Reading a nanobody interface on a DUF995 protein

The surface this nanobody covers is a stretch of β-strands and adjoining loops on a DUF995 domain-containing protein from Hyphomicrobiales, where aromatic and aliphatic side chains mix with charged ones. All structures and binding changes here are computed predictions, not experimental observations.

Target sequence: MRRVALIFAAAIAAFTTASAAEKAMTGTQLTELLSGGITIKLGGPGMGYSGELVLTADGKGKGEAKTEDGKNTFVLEGMWEVKGDTFCRRWAAFDDGKEVCETWIIIEPNKVRVAVDGKDVGVNSWD

Starting nanobody: QVQLVESGGGLVQAGGSLRLSCAASGRTFSVHIMGWFRQAPGKERESVAAIYLSNGGTHYADSVKGRFTISRDNSKNTVYLQMNSLKPEDTAVYYCAATHAPFNVKEEAFAYWGQGTQVTVSS

The predicted pose of the binder on its target:
């Protein structure tokens, strides 16, 4: 007679896997947030980097980020636009000067995770 | 999609050198960081070196500073890891990795990974 070994993962207390669907900002939400100009905080403590990005109502952006160890600094400068449900930008030093469109996914009322091609690329927040 | 193909691994005596290469193909224009990670048997995978494609800036783990150099070709499609003064503790599978993240070199930011290439440093 064959005895069946039951492998129990004691996951009975694995409550709170309720998938609160994180929600991407719509184009309306992005426009309401950004169109009047805003200062965006890039990353922050414990994230490996921090910085600031000033978006102005004329569609320009200028900012700086640095790595947590202070050894690398990055200049952001160029143009931005909301297209559909995405934030699109063209920074002079990035992407061979090409436009990249980002999805901003709300994780707190004033904080988003940022995705490109479905992959997380960072965190943005604002006051 | 981005595909990464490593080459250059092998067996080398302590004190020797190897050069690893990683060729990137596919939608590479929005890749911001390429780098090398390694995993020794029974250890967690760790960052080794990274290069920021926006400005050529570099990052190195403390254990490899002064011995390893990351570089890129002019097309930015290939990165190299020159490994000098190799030690037995450098023995690991070395992975090329790439990310669309512009600033973050932490492992969780890397979305694309090569198959790995074995480096074995004999004493």
């Amino acid at each position: 007679m064959r005895r069946v070994a039951l492998i129990f993962a004691a996951a009975i207390a694995a409550f709170t896997t309720a998938s609160a669907a994180e929600k991407a900002m719509t184009g309306t939400q992005l426009t309401e947030l950004l169109s009047g100009g805003i200062t965006i905080k890039l990353g922050g403590p414990g994230m490996g980097y921090s910085g600031e990005l000033v978006l102005t109502a004329d569609g320009k952006g200028k900012g700086e980020a640095k790595t947590e160890d202070g050894k690398n600094t990055f200049v952001l400068e160029g143009m931005w636009e909301v297209k559909g449900d995405t934030f699109c930008r063209r920074w002079a030093a990035f992407d061979d000067g090409k436009e990249v469109c980002e999805t901003w996914i709300i994780i707190e009322p004033n904080k988003v995770r940022v995705a490109v091609d479905g992959k997380d690329v960072g965190v943005n927040s604002w006051d | 999609q981005v595909q990464l193909v490593e080459s250059g691994g092998g067996l080398v005596q302590a004190g020797g050198s190897l050069r690893l290469s990683c060729a990137a193909s596919g939608r590479t224009f929005s890749v911001h960081i390429m780098g090398w990670f390694r995993q020794a048997p029974g250890k967690e995978r760790e960052s080794v070196a990274a290069i920021y494609l926006s400005n050529g800036g570099t990052h190195y783990a403390d254990s490899v500073k002064g011995r390893f150099t990351i570089s890129r070709d002019n097309s930015k499609n290939t990165v190299y890891l020159q490994m000098n003064s190799l030690k037995p503790e450098d023995t690991a599978v070395y992975y090329c990795a790439a990310t669309h993240a512009p600033f973050n070199v932490k492992e969780e930011a890397f979305a694309y990974w090569g198959q790995g290439t074995q480096v074995t440093v004999s004493s």

Residues are numbered sequentially along each chain, without an antibody numbering scheme. At the start, the binder's CDR1 loop lies against target F94, D95 and K98, and CDR2 follows target N72 to F74. CDR3 reaches from target Y49, across F74, L76 and F94, to K119 and V121. Each variant makes one replacement in the template, meaning the best design so far.

What does N104F, in CDR3, do to predicted binding?

Result: Nothing notable. Binder N104 rests against target Y49, and phenylalanine keeps that contact while also reaching G48. The position evidently has room for a ring but gains little from it. The template keeps N104.

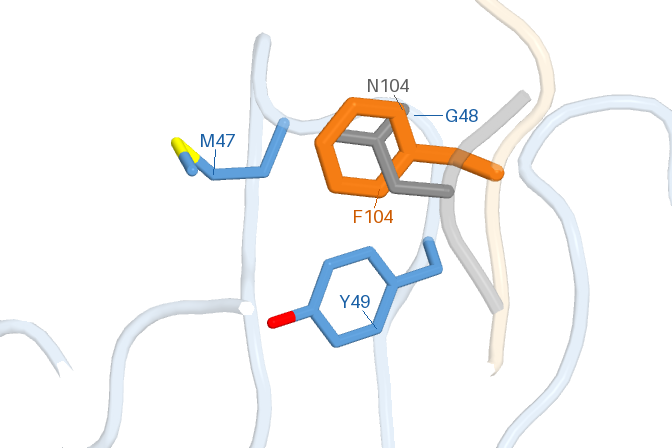
N104F near target M47, G48 and Y49, with the old side chain gray, the new one orange and target residues blue. Dashes in these pictures mark polar contacts in a single prediction; the text goes by what most predictions agree on, which may be fewer bonds.

Is the CDR2 variant N55G predicted to bind worse than the template?

Result: Yes, far worse. Binder N55 hydrogen-bonds to the backbone of target T73 and touches F74. Glycine has no side chain for either job and makes a loop more flexible, which may explain why the complex can no longer be modelled with confidence. N55 stays.

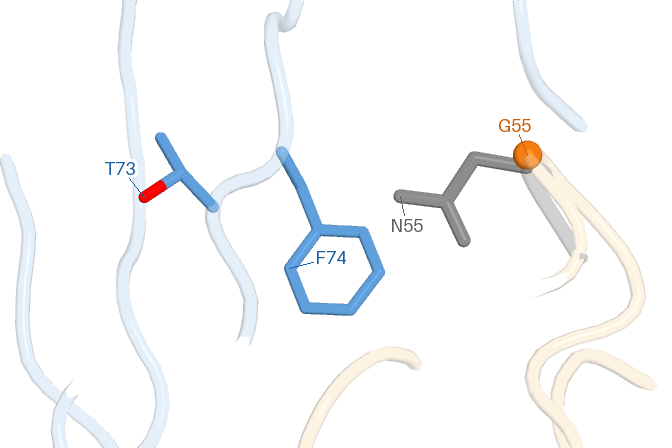
N55G beside target T73 and F74.

What would you expect from S54M, also in CDR2?

Result: Expect weaker binding. Binder S54 touches target F94, and methionine extends this to F74 and A93. However, binder N55 loses its hydrogen bond to the target T73 backbone. The longer side chain seems to disturb its neighbor at a cost the added contact cannot repay, so S54 is retained.

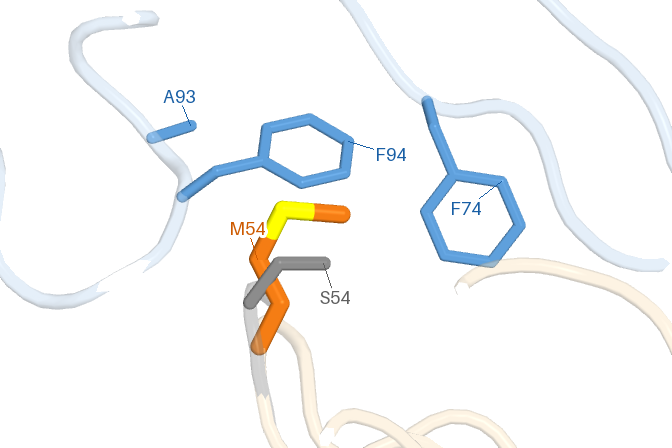
S54M with target F74, A93 and F94.

Would swapping the template for the CDR3 variant N104S improve binding?

Result: Yes, an improvement is predicted. Serine lies against target Y49 just as asparagine does, so the contacts do not explain the gain. A compact polar residue may suit the loop's shape, although the neutral result with phenylalanine shows that bulk is tolerated. N104S enters the template.

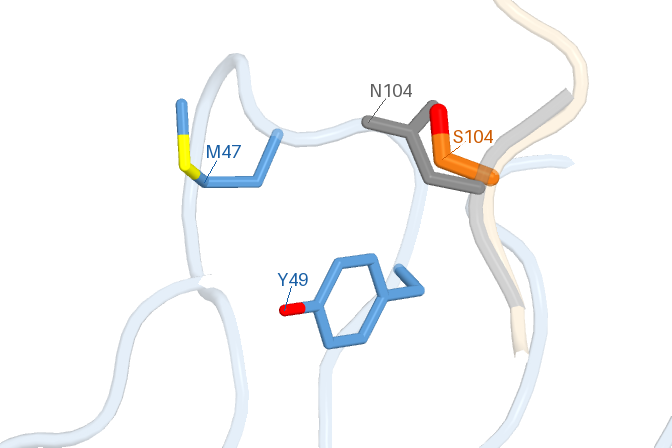
N104S next to target M47 and Y49.

What does S54E do to modelled binding?

Result: It weakens it greatly. Glutamate still touches target F94, and binder Y52 gains contact with T67. But the backbone hydrogen bond from binder T58 to target N72 disappears, as does binder P102's contact with target V121. Both longer side chains tried at 54 cost CDR2 a hydrogen bond, suggesting limited room, and a charge beside an aromatic ring may add to the penalty. Serine remains.

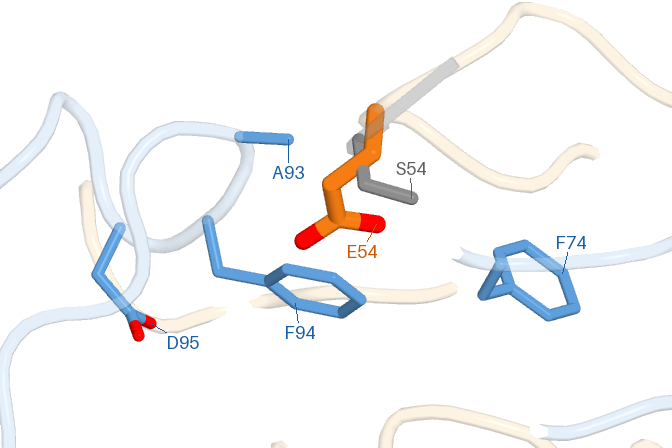
S54E with target F74, A93, F94 and D95.

Is the CDR2 variant Y52V expected to bind worse than the template?

Result: Yes, much worse. The ring of binder Y52 lies across target N72 and F74. Valine is hydrophobic but short and branched, and probably cannot cover the same surface. No reliable binding arrangement emerges for this variant, so the template is unchanged.

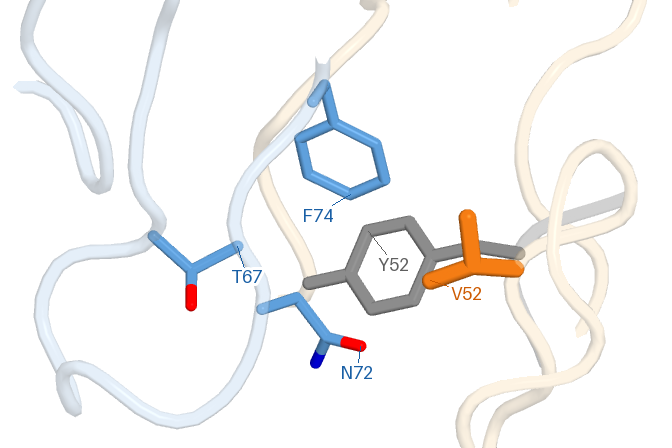
Y52V near target T67, N72 and F74.

What would you expect if A101S were made in CDR3?

Result: Weaker binding is the prediction. Binder A101 sits against target V121. Serine keeps that contact and adds a hydrogen bond to the V121 backbone, while binder P102 loses touch with the same valine. A new hydrogen bond need not pay for taking a hydroxyl out of water, and this close fit may prefer a plain methyl group. A101 is kept.

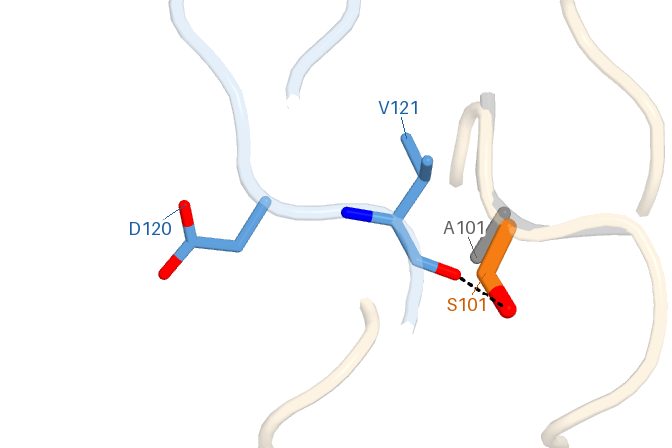
A101S beside target D120 and V121.

Would moving to the CDR1 variant M34V improve predicted binding?

Result: No, it is a lateral change. Neither methionine nor valine makes lasting contact with the target, which fits the lack of effect. The template keeps M34.

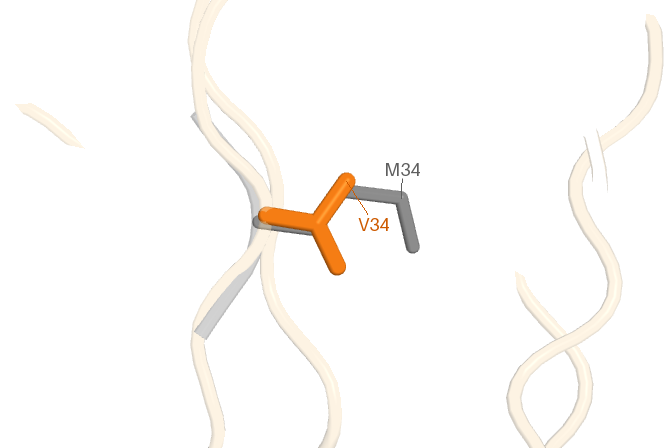
M34V, with no target residue near enough to be drawn.

What does A109R, in CDR3, do to computed binding?

Result: It strengthens it. Binder A109 has no stable partner on the target, whereas the long, positive arginine reaches D120 and forms a salt bridge. Binder K106 also gains contact with target M47, while binder P102 loses contact with V121. The charge pairing is a plausible source of the gain, though the other shifts may contribute. A109R joins N104S in the template.

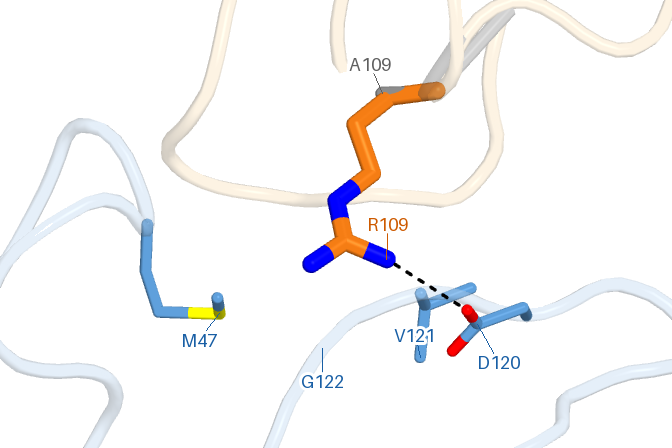
A109R with target M47, D120, V121 and G122.

Is the A101V variant predicted to be a poorer binder than the template?

Result: Yes, by a wide margin. Valine still touches target V121, but other CDR3 contacts go: binder H100 with target V116, S104 with Y49, and K106 with M47. Binder Y52 now meets target T67, and K106 hydrogen-bonds to the target G46 backbone, without making up the loss. Since polar serine and nonpolar valine both do worse, anything larger than alanine may displace the loop. A101 stays.

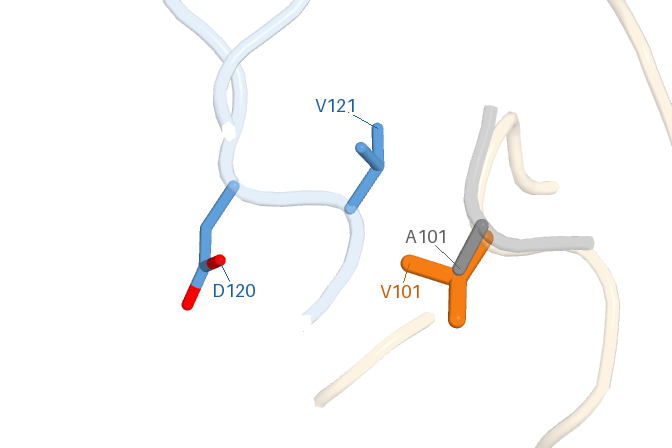
A101V beside target D120 and V121.

What would you expect from P102M, the next position along CDR3?

Result: Expect stronger binding. Binder P102 touches target F94, and methionine keeps that contact while reaching R89 and W91. Its flexible, nonpolar chain suits aromatic rings and the hydrocarbon part of arginine, which probably accounts for the gain.

The rest of the interface adjusts too. Binder F29 and S30 gain contact with target E99 and V100, respectively. Binder N55 leaves target F74, binder F103 leaves target F94, and the salt bridge from R109 to target D120 is lost. P102M is carried forward.

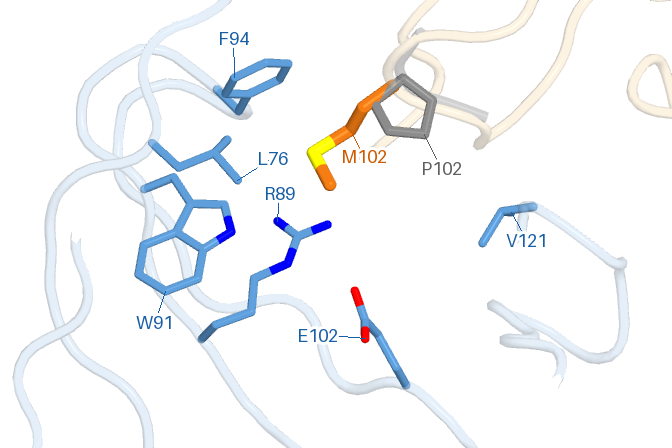
P102M among target L76, R89, W91, F94, E102 and V121.

Would exchanging the template for the CDR1 variant F29L improve binding?

Result: No, the prediction is about level. Binder F29 spans target D95, K98, E99 and V100, while the smaller leucine reaches only D95 and K98. Binder R109 regains its salt bridge to target D120. These changes may offset each other, or each may matter little. F29 remains.

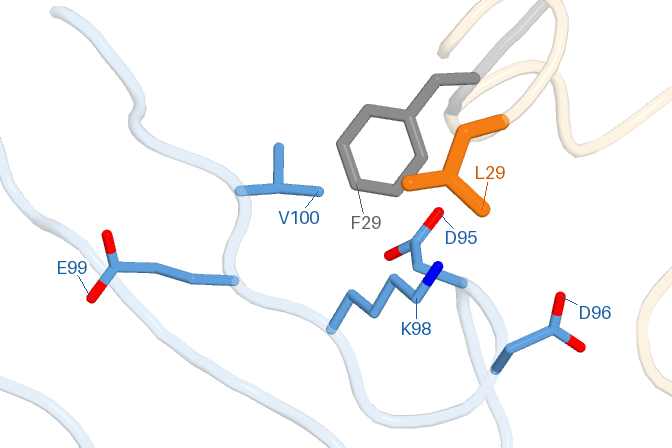
F29L with target D95, D96, K98, E99 and V100.

What does Y52E do to predicted binding?

Result: It weakens it sharply. Glutamate keeps tyrosine's contact with target F74 but loses N72. Binder F29 also comes away from target D95, E99 and V100, while binder K106 picks up G48. Together with Y52V, this suggests that the site needs a broad ring, which neither a small hydrophobic residue nor an acid supplies. Y52 is retained.

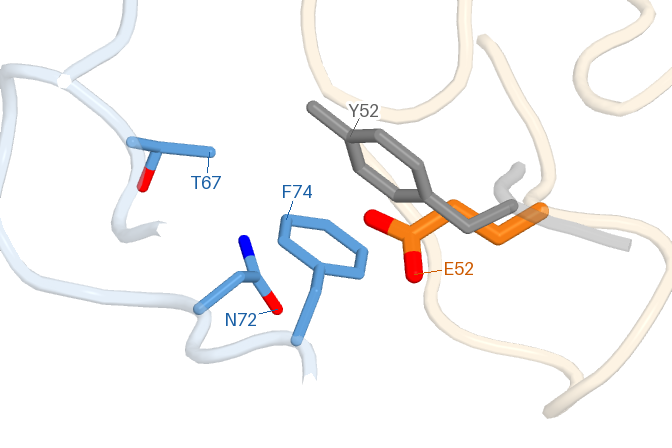
Y52E near target T67, N72 and F74.

Is the CDR1 variant S30N modelled as binding worse than the template?

Result: No, it is about equivalent. Binder S30 touches target V100. Asparagine instead hydrogen-bonds to D117, and binder F29 loses contact with target E99. A hydrogen bond at the interface's edge probably offers little over one to water. The template keeps S30.

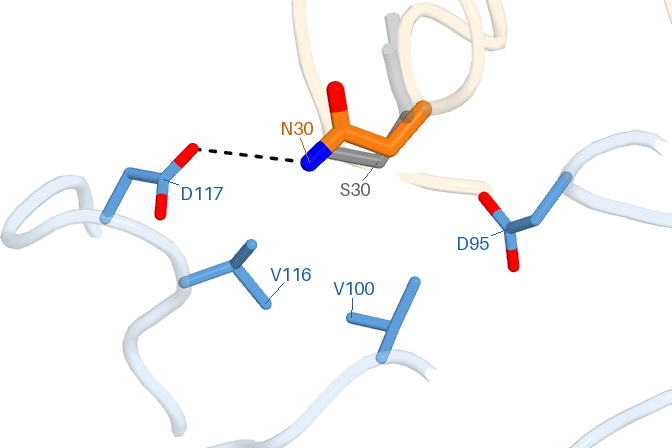
S30N with target D95, V100, V116 and D117.

What would you expect from S30G?

Result: Expect roughly unchanged binding. Glycine gives up the contact with target V100, and its backbone hydrogen-bonds to target D95. Losing the side chain at no clear cost suggests that it contributes little. The replacement is not adopted.

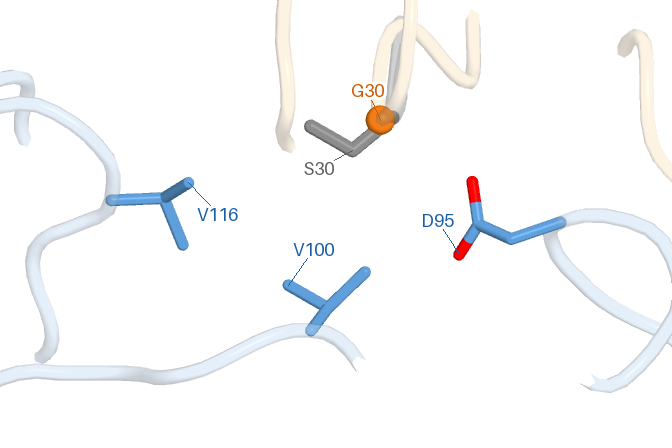
S30G with target D95, V100 and V116.

Would swapping the template for the S30M variant improve predicted binding?

Result: No, it comes out much the same. Methionine keeps the contact with target V100 and adds D117. Meanwhile, binder F29 loses target E99 and V100, and binder S104 loses a hydrogen bond it makes in this template to the target M47 backbone. Position 30 appears to accept very different side chains without rewarding them, and S30 stays.

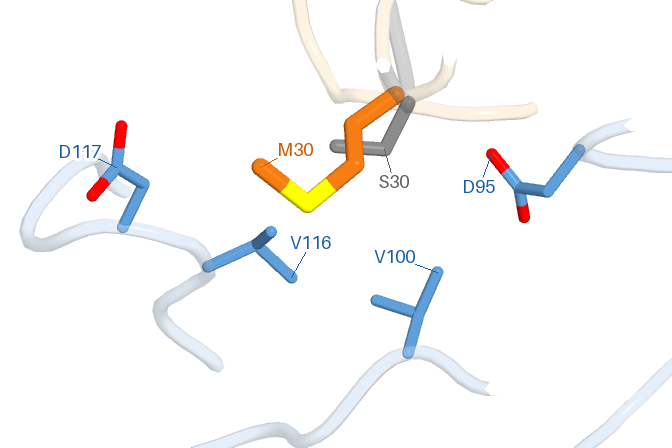
S30M with target D95, V100, V116 and D117.

The best design combines N104S, A109R and P102M, all in CDR3. It is predicted to bind far better than the starting nanobody, and its interface is modelled with confidence.

Final nanobody: QVQLVESGGGLVQAGGSLRLSCAASGRTFSVHIMGWFRQAPGKERESVAAIYLSNGGTHYADSVKGRFTISRDNSKNTVYLQMNSLKPEDTAVYYCAATHAMFSVKEERFAYWGQGTQVTVSS

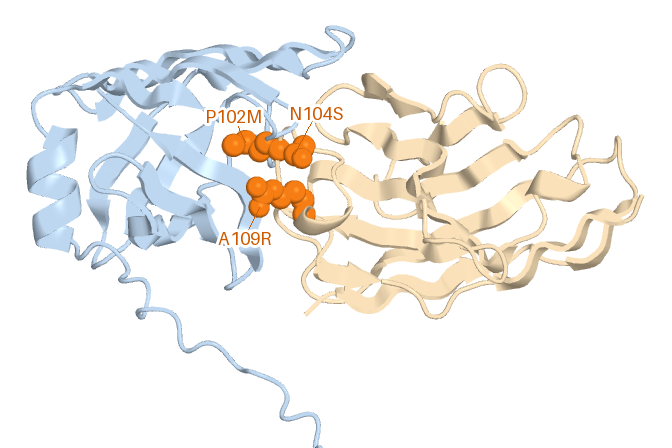
The whole final complex, with the target pale blue, the binder pale orange and the side chains that differ from the start as orange spheres.

What does this target want from a binder? Along target N72 to F74, the predictions favor the starting CDR2: a broad aromatic ring at binder 52, a small serine at 54, and asparagine at 55 to hydrogen-bond with the T73 backbone. They disfavor losing the ring, lengthening 54 or reducing 55 to glycine.

In CDR3, they favor alanine at 101 against target V121, where even serine or valine is costly, and a long nonpolar side chain at 102 reaching target R89, W91 and F94. Serine does best of the residues tried at 104, beside target Y49. Arginine is favored at 109, although in the final model it rests against target V121 without the D120 salt bridge. Binder F103 contacts target Y49, A65, F74 and L76, and binder H32 hydrogen-bonds to target D95, but neither is varied, so their importance is untested.

Binder positions 29, 30 and 34 tolerate the replacements tried, with no clear gain. Overall, the predictions favor extending into the target's aromatic patch from position 102 while avoiding additions that disturb neighboring contacts.